# Binder design against a bacterial blue copper protein

A histidine, set in a loop next to a cluster of leucines, is the most distinctive residue of this site. The target is a bacterial protein containing a blue (type 1) copper domain, and the binder is a helical miniprotein of 68 residues. Everything said here about structures and binding comes from computed predictions, with nothing measured.

Target sequence: MSLPMTALAGGGPAVITLTNLLTFEPQVLTVRAGQTVEWRNGSLLVHTVTADPALAANTKDVALPAGAKPFNSGDLKPGAVFRHTFRVPGRYRYFCIPHEGAGMIGNIVVTGPPAKGK

Starting binder: QNLSPAQLVFRKRARSAMAWIRREAKKNPDKETLQMYILILEEALSVAERFGDSEMIKEIEDLIKELQ

Predicted structure:
């Protein structure tokens, strides 16, 4: 059960939870360019947050807008946290490497003009 | 039966996770790992019970029994 969610200005990073049922919650998240998203492994399983076409078993499970670099958290043990700051607007699709075949797929929509910098 | 959208999403996610657990269980995991899978399934069972979803309750209970 996931709904699009826009990160609130002035708060901490927008948060996505990795779950026992092999989901990213929320499955779709909307942020502005320059915003940081934080993935928290709230499950008993090892997960990854991976947006890298070279690592996908199926090309439909990954997407990056032009100019965006691939990313990969590596293994996230229970309780681990991964953060990524999105600077290039567009639609991102990412997956969990061990659970791609079970449909563990998420989406980030990044709005606004490109964020400059670092 | 007329299932709510939320119940349909739950069914799909739970069955996908259960299929994954069945595949992993065939690899003869240790007792601690099997108990971890059972804890995950008990969480799913609680959700199925909140929906009154007797079909999912039976499916989840059967898998828990298979792992024990």
């Amino acid at each position: 059960m996931s709904l699009p969610m826009t990160a609130l200005a002035g708060g901490g990073p927008a948060v996505i939870t990795l779950t026992n049922l092999l989901t990213f919650e929320p499955q779709v998240l909307t942020v502005r360019a320059g915003q940081t998203v934080e993935w928290r492994n709230g499950s008993l399983l090892v997960h990854t947050v991976t947006a890298d076409p070279a690592l996908a078993a199926n090309t439909k499970d990954v997407a990056l807008p032009a100019g965006a670099k691939p990313f990969n958290s590596g293994d996230l043990k229970p309780g681990a946290v991964f953060r990524h700051t999105f600077r290039v607007p567009g639609r991102y699709r990412y997956f969990c490497i061990p659970h791609e075949g079970a449909g563990m797929i998420g989406n980030i929509v990044v709005t606004g003009p490109p964020a400059k910098g670092k | 039966q007329n299932l709510s959208p939320a119940q349909l999403v739950f069914r799909k996610r739970a069955r996908s996770a259960m299929a994954w657990i069945r595949r992993e269980a065939k690899k003869n995991p240790d007792k601690e790992t099997l108990q971890m899978y059972i804890l995950i399934l008990e969480e799913a069972l609680s959700v199925a019970e909140r929906f009154g979803d007797s079909e999912m309750i039976k499916e989840i209970e059967d898998l828990i029994k298979e792992l024990q």

The histidine is target His99. The binder's first helix faces it, along with target Leu21, Leu22, Thr23 and Ala102, while the second helix meets target Asn20, Leu44 and Leu45. All replacements are in the binder. Each mutant is built from and compared with the reference, the best design so far, which is initially the starting binder.

1. What do A6Q, R13F and L39N do together? They are predicted to destabilize the complex greatly, and the model cannot place the mutant reliably. Binder Arg13 lies against target Thr23 and hydrogen-bonds to target Gln27, a bond phenylalanine cannot make. Asparagine also removes a nonpolar partner for target Leu44. Binder Ala6 has no steady contact to lose.

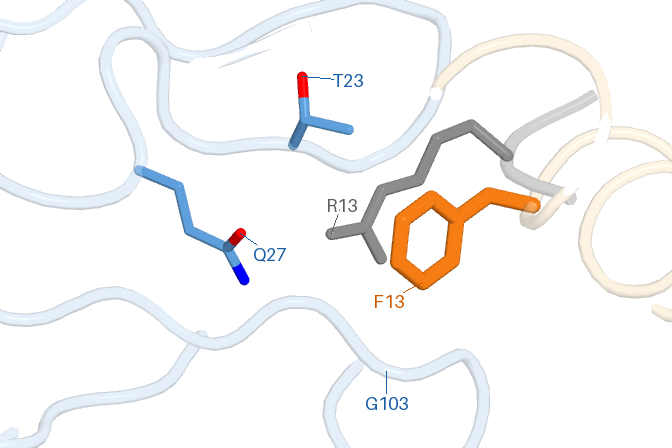
R13F on the reference pose near target Thr23 and Gln27, with the old side chain gray, the new one orange and target residues blue. Here and below, any dashes link polar atoms that lie close in one sampled model; a bond that most other predictions lack is treated as absent in the text.

2. How do V9I and A44Y affect binding? Predicted affinity is essentially unchanged, so the reference stays. Binder position 9 remains out of steady contact. Where binder Ala44 only grazes target Leu21, tyrosine rests on it and hydrogen-bonds to its backbone. Binder Ala17 and Met36 lose leucine contacts, however, which may offset the gains.

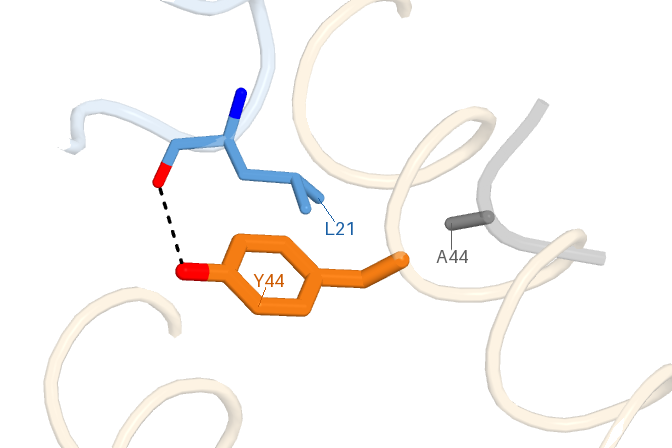
A44Y beside target Leu21.

3. What follows from R13H with A17W? The mutant is far less likely to bind, by the model, and has no dependable placement. Binder Ala17 sits against target Leu21 and Leu22, where tryptophan may be too large. Histidine also lacks arginine's reach toward target Gln27.

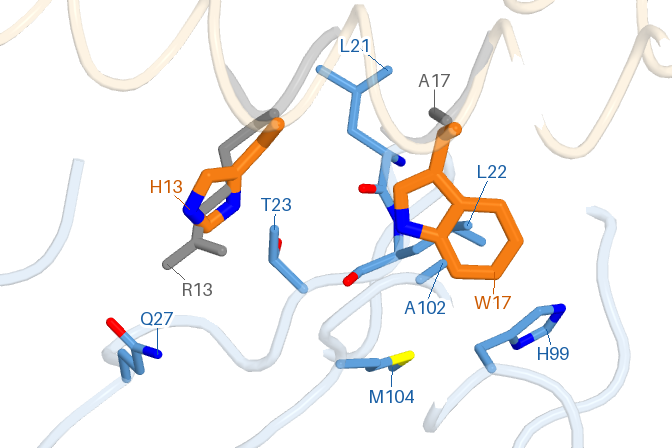
A17W and R13H on the reference pose near target Leu21, Leu22 and Thr23.

4. How does the combination W20N, I40Y and E43T fare? It is computed to be highly unfavorable, leaving the binding mode uncertain. Three contacts are altered at once: binder Trp20 on target Leu22, Leu45 and His99; binder Ile40 on target Asn20, Leu44 and Leu45; and binder Glu43's hydrogen bond to target Asn20. No single replacement can be blamed.

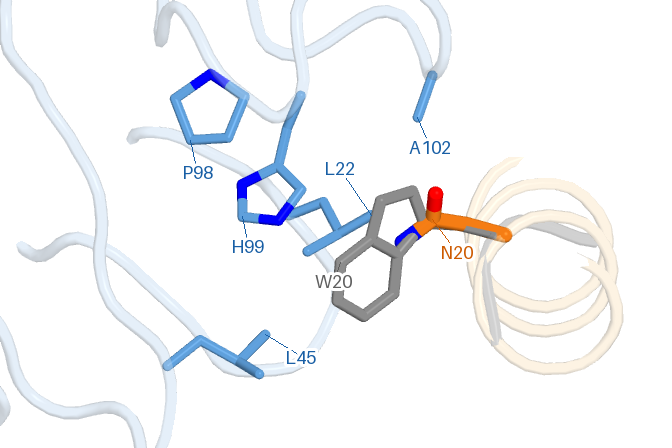
W20N on the reference pose near target Leu22, Leu45 and His99.

5. What happens with K12R, A17L and W20I? Predicted affinity increases greatly, and this mutant becomes the reference. The binder shifts: its Leu17 settles on target Leu22, its Ile20 only brushes target His99, and its Arg12 just reaches target Ala102 and Gly103. Binder Ser16 loses its hydrogen bond to the target's Ala102 backbone, while binder Arg13 gains one to the Gly103 backbone. Moving bulk from position 20 to 17 may seat the helix better.

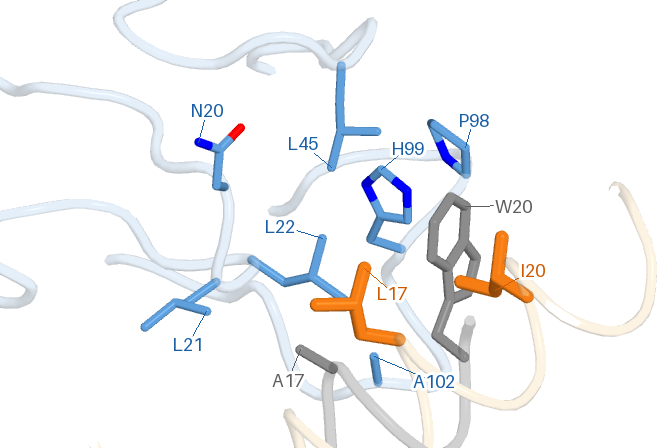
A17L and W20I near target Leu22 and His99.

6. What is the effect of S16A and I40F? The pair is predicted to destabilize the complex severely, and no trustworthy arrangement emerges. Binder Ser16 touches target Ala102, and binder Ile40 fits against target Asn20, Leu44 and Leu45. A rigid aromatic ring may suit that spot less well than a compact branched chain.

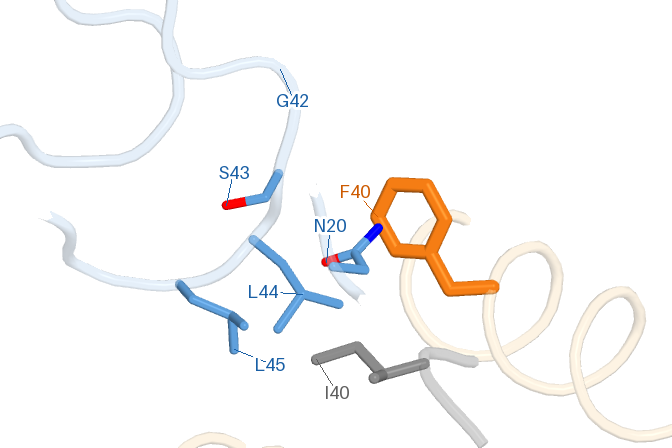
I40F near target Asn20, Leu44 and Leu45.

7. Where do M36L and A44W lead? Predicted affinity decreases sharply. Binder Leu36 keeps methionine's contact with target Leu44. Binder Trp44 covers target Leu21 and Leu22 and hydrogen-bonds to the target's Asn20 backbone, far more than alanine offers. Binder Arg13 leaves target Thr23 but gains a backbone bond to target Ala102. These contacts do not readily explain the drop.

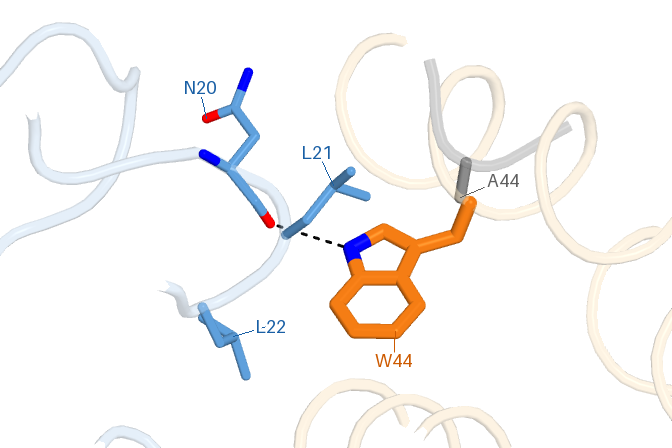
A44W near target Asn20, Leu21 and Leu22.

8. What comes of S16G with I20T? They are predicted to stabilize the complex, and both carry into a new reference. Threonine's hydroxyl lets binder position 20 hydrogen-bond to target His99, which isoleucine merely brushes. Binder Gly16 touches target Ala102 more lightly than serine does and may let the helix approach closer. Consistent with that, binder Arg12 now lies on target Ala102 and bonds to the target's Gly101 backbone.

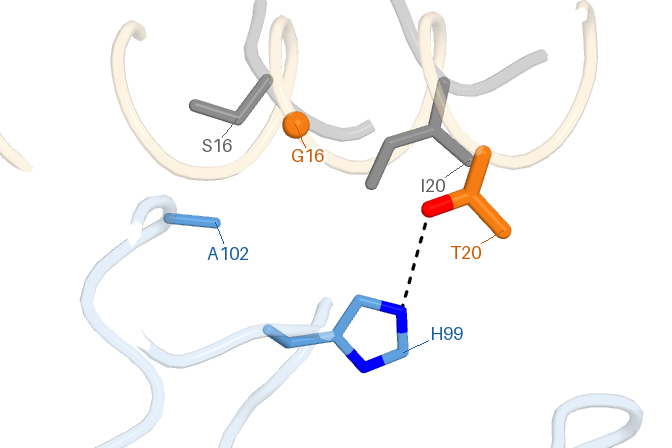
S16G and I20T near target His99 and Ala102.

9. How does binding respond to R13Q and T20V? The model rates it much less likely. Binder Gln13 still meets target Thr23 but loses arginine's hydrogen bonds to the backbone of target Leu22 and Gly103. Valine has threonine's shape without the hydroxyl, so it touches target His99 without bonding. Binder Arg12's bond to target Gly101 also goes, suggesting that shape alone is insufficient here.

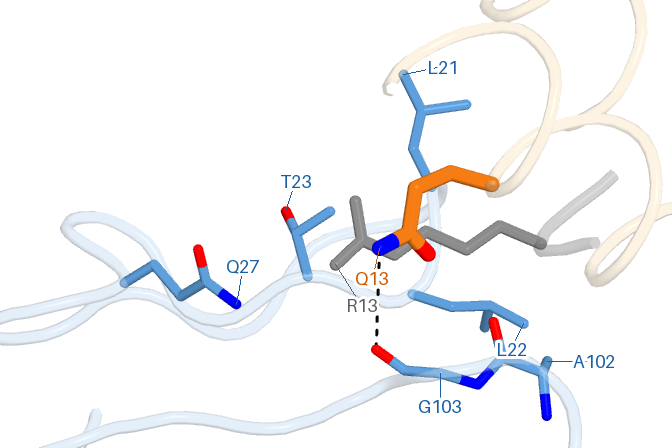
R13Q near target Leu22, Thr23 and Gly103.

10. What do G16W and I40S bring? The change is computed to be very unfavorable, with the binder's position unresolved. Tryptophan probably crowds target Leu22 and Ala102, which even binder Gly16 skims. Serine, meanwhile, offers little nonpolar surface to target Leu44 and Leu45.

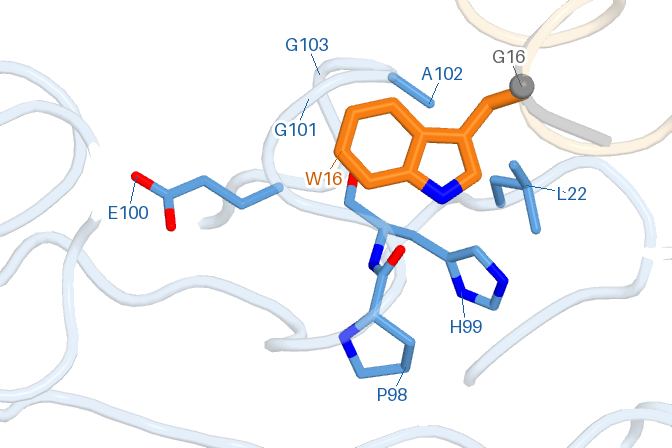
G16W on the reference pose near target Leu22 and Ala102.

11. How do R13I and T20Q compare with the reference? Predicted affinity falls steeply, and the model settles on no reliable complex. Isoleucine cannot supply binder Arg13's side-chain hydrogen bonds to the target backbone. Glutamine is polar, but may be too long to meet target His99 as threonine does.

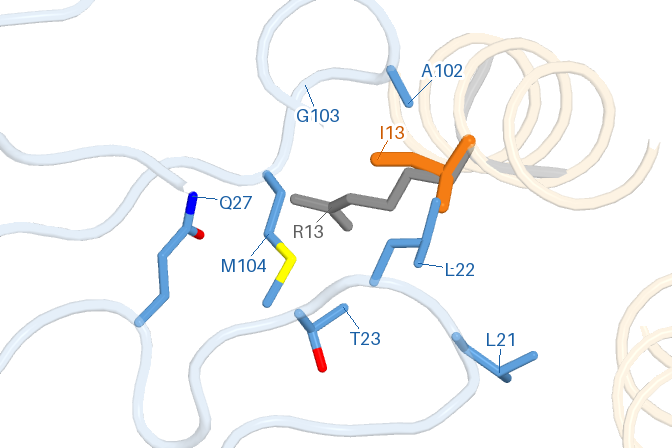
R13I on the reference pose near target Leu22, Thr23 and Gly103.

12. What results from R13N and L17V? A large destabilization is predicted. Binder Asn13 bonds to the target's Leu21 backbone, replacing arginine's contacts with target Leu22, Thr23 and Gly103. Binder Val17 keeps target Leu22 and adds Leu21, which binder Glu43 stops touching. The shorter side chains seem to reach only part of the site.

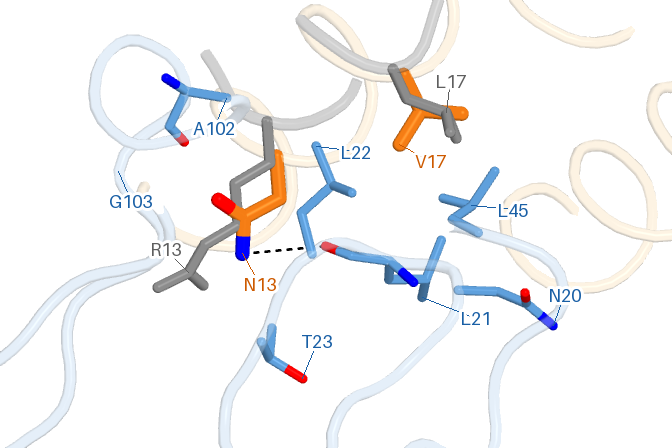
R13N and L17V near target Leu21, Leu22 and Thr23.

13. What happens when R12K, L17F and E43Y are combined? By the model, this mutant is far less likely to bind, and its placement is doubtful. Lysine keeps binder Arg12's charge but lacks the guanidinium group, well suited to backbone oxygens like that of target Gly101. Phenylalanine may crowd target Leu22, and tyrosine removes the carboxylate facing target Asn20.

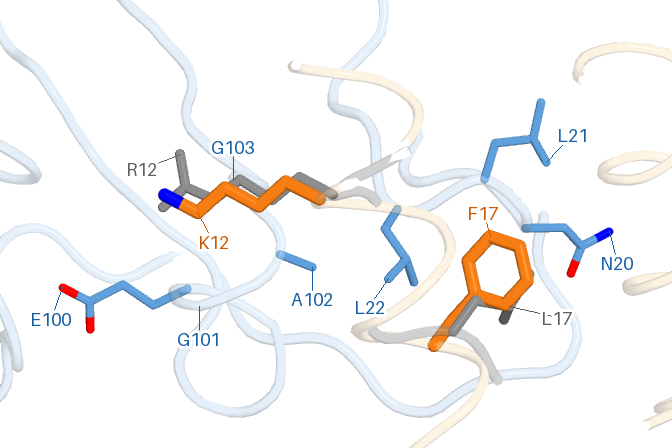
L17F and R12K near target Leu22, Gly101 and Ala102.

14. What is the outcome of R13S with Q35R? Predicted affinity decreases greatly. Binder Ser13 only grazes target Leu21, Leu22, Thr23 and Ala102, and arginine's backbone hydrogen bonds vanish. Binder position 35 has no steady contact before or after, so losing Arg13 is the likelier cause.

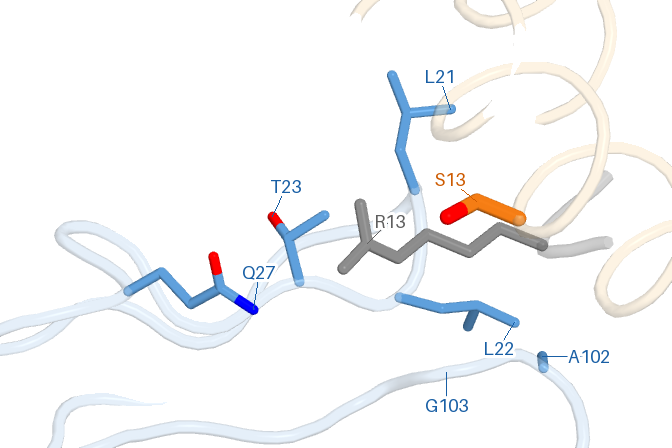
R13S near target Leu22, Thr23 and Gly103.

15. How do E24L and M36E fare? They are computed to be favorable, and this mutant takes over as the reference. Binder Leu24 lightly touches target Leu45, where glutamate has no steady contact. Binder Glu36 rests on target Leu44 as methionine does, presumably through its nonpolar stem, and binder Arg13 now also lies against target Leu22. These modest changes only partly explain the gain.

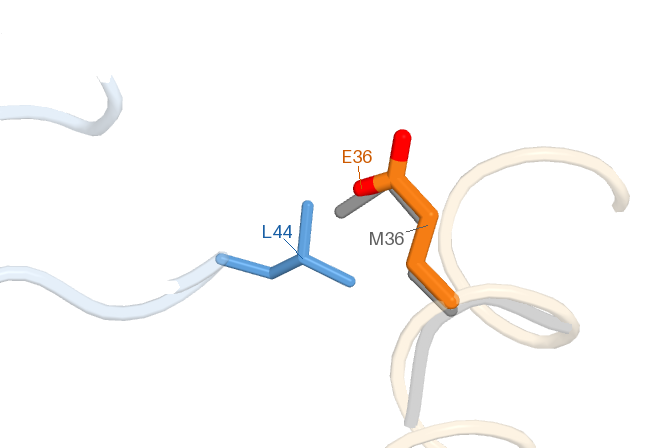
M36E beside target Leu44.

16. What do R12Y, R13Y and A44V do? The model predicts a strongly destabilized complex and cannot position the binder with confidence. Stiff rings replace the flexible arginines that meet target Ala102, Leu22 and Thr23, and may fit poorly there. Valine also adds bulk near target Leu21.

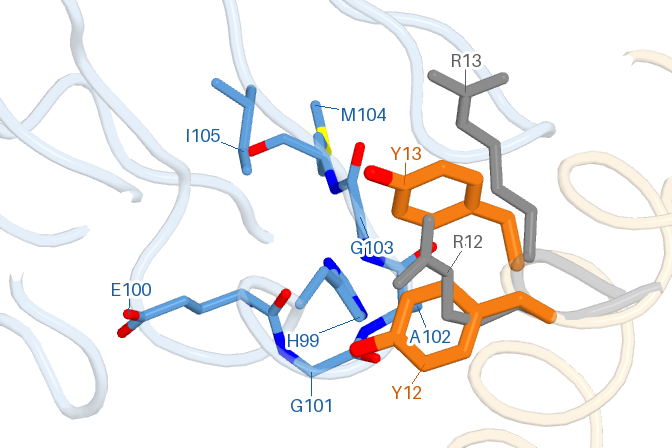
R13Y and R12Y on the reference pose near target Gly101, Ala102 and Gly103.

17. What follows from G16A and L17A? Binding becomes much less likely in the model. Binder Ala17 only skims target Asn20 and Leu22, giving up leucine's firm contact with the latter. Binder Ala16 touches the same residues as glycine, yet binder Thr20 loses its bond to target His99. Either replacement could have nudged the helix.

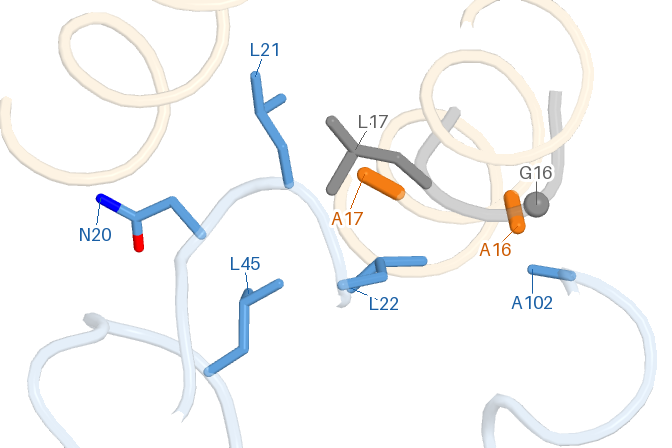
L17A and G16A near target Leu22 and Ala102.

18. What is the effect of T33S and S54A? Predicted affinity stays about level, and the reference is kept. Neither position, in the binder's second and third helices, makes steady contact with the target before or after.

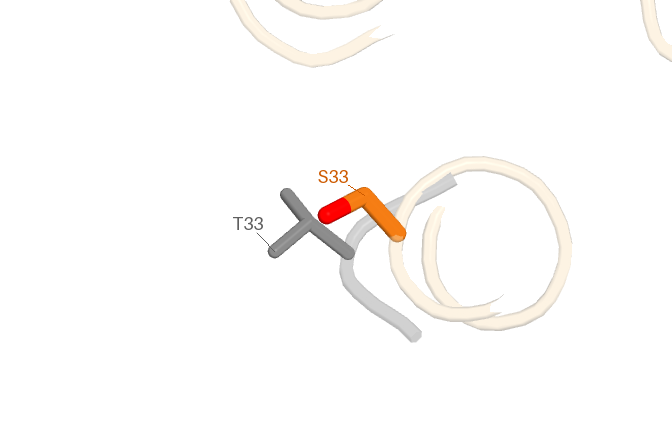
T33S, with no target residue close enough to draw.

19. What happens with R12K, G16S and T20W? Restoring these starting residues is computed to be strongly unfavorable. Binder Trp20 spreads over target Leu22, His99, Gly101 and Ala102, but threonine's hydrogen bond is gone and the binder shifts. Its positions 12 and 16 lose contact, its Arg13 no longer rests on target Leu22, and its Ile40 leaves target Asn20. The large ring may gain its contacts at its neighbors' expense.

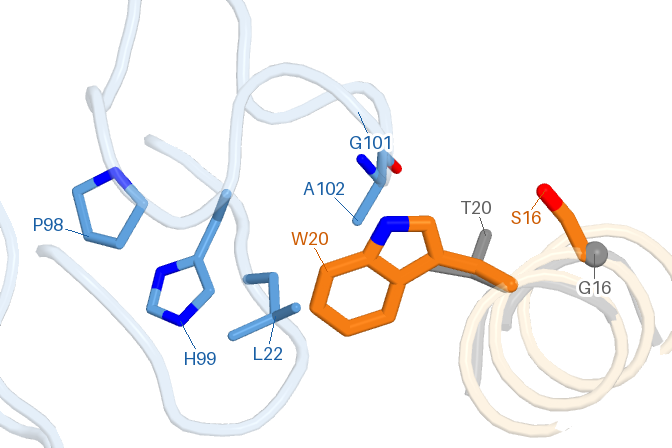
T20W and G16S near target Leu22, His99 and Ala102, with the old binder laid onto the new pose.

The best design is mutant 15, which carries K12R, S16G, A17L, W20T, E24L and M36E. It is predicted to bind far better than the starting binder, and its interface is modelled with confidence.

Final binder: QNLSPAQLVFRRRARGLMATIRRLAKKNPDKETLQEYILILEEALSVAERFGDSEMIKEIEDLIKELQ

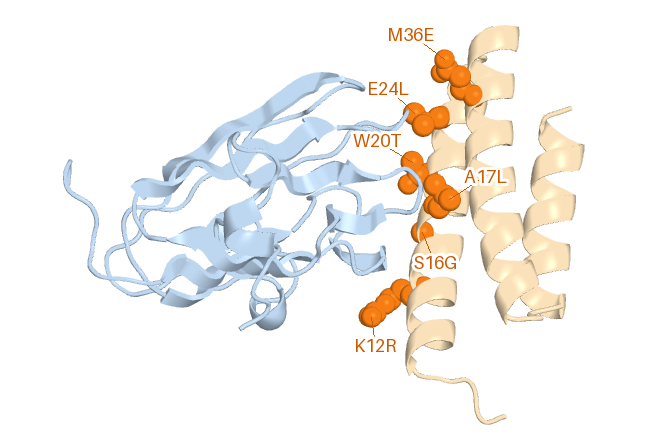
The final complex, with the target pale blue, the binder pale orange and side chains that differ from the start as orange spheres.

What, then, does this target want? On the binder's first helix, the predictions favor arginine at 13, long enough to lie on target Leu22 and Thr23 while bonding to the backbone. Every mutant that replaces it fares far worse, though each carries other replacements too. They also favor arginine at 12 against target Ala102, glycine at 16, a medium aliphatic leucine at 17 on target Leu22, and a small, polar threonine at 20 to bond with target His99.

On the second helix, they favor isoleucine at 40 against target Asn20, Leu44 and Leu45, and glutamate at 43 to bond with target Asn20. Glutamate at 36, on target Leu44, is favored together with leucine at 24.

Because replacements always come in groups, individual preferences remain inferences. The predictions argue against aromatic bulk at binder positions 12, 13, 16, 17, 20 and 40, against shortening Arg13 or Leu17, and against assuming that a side chain with more contacts makes a better binder.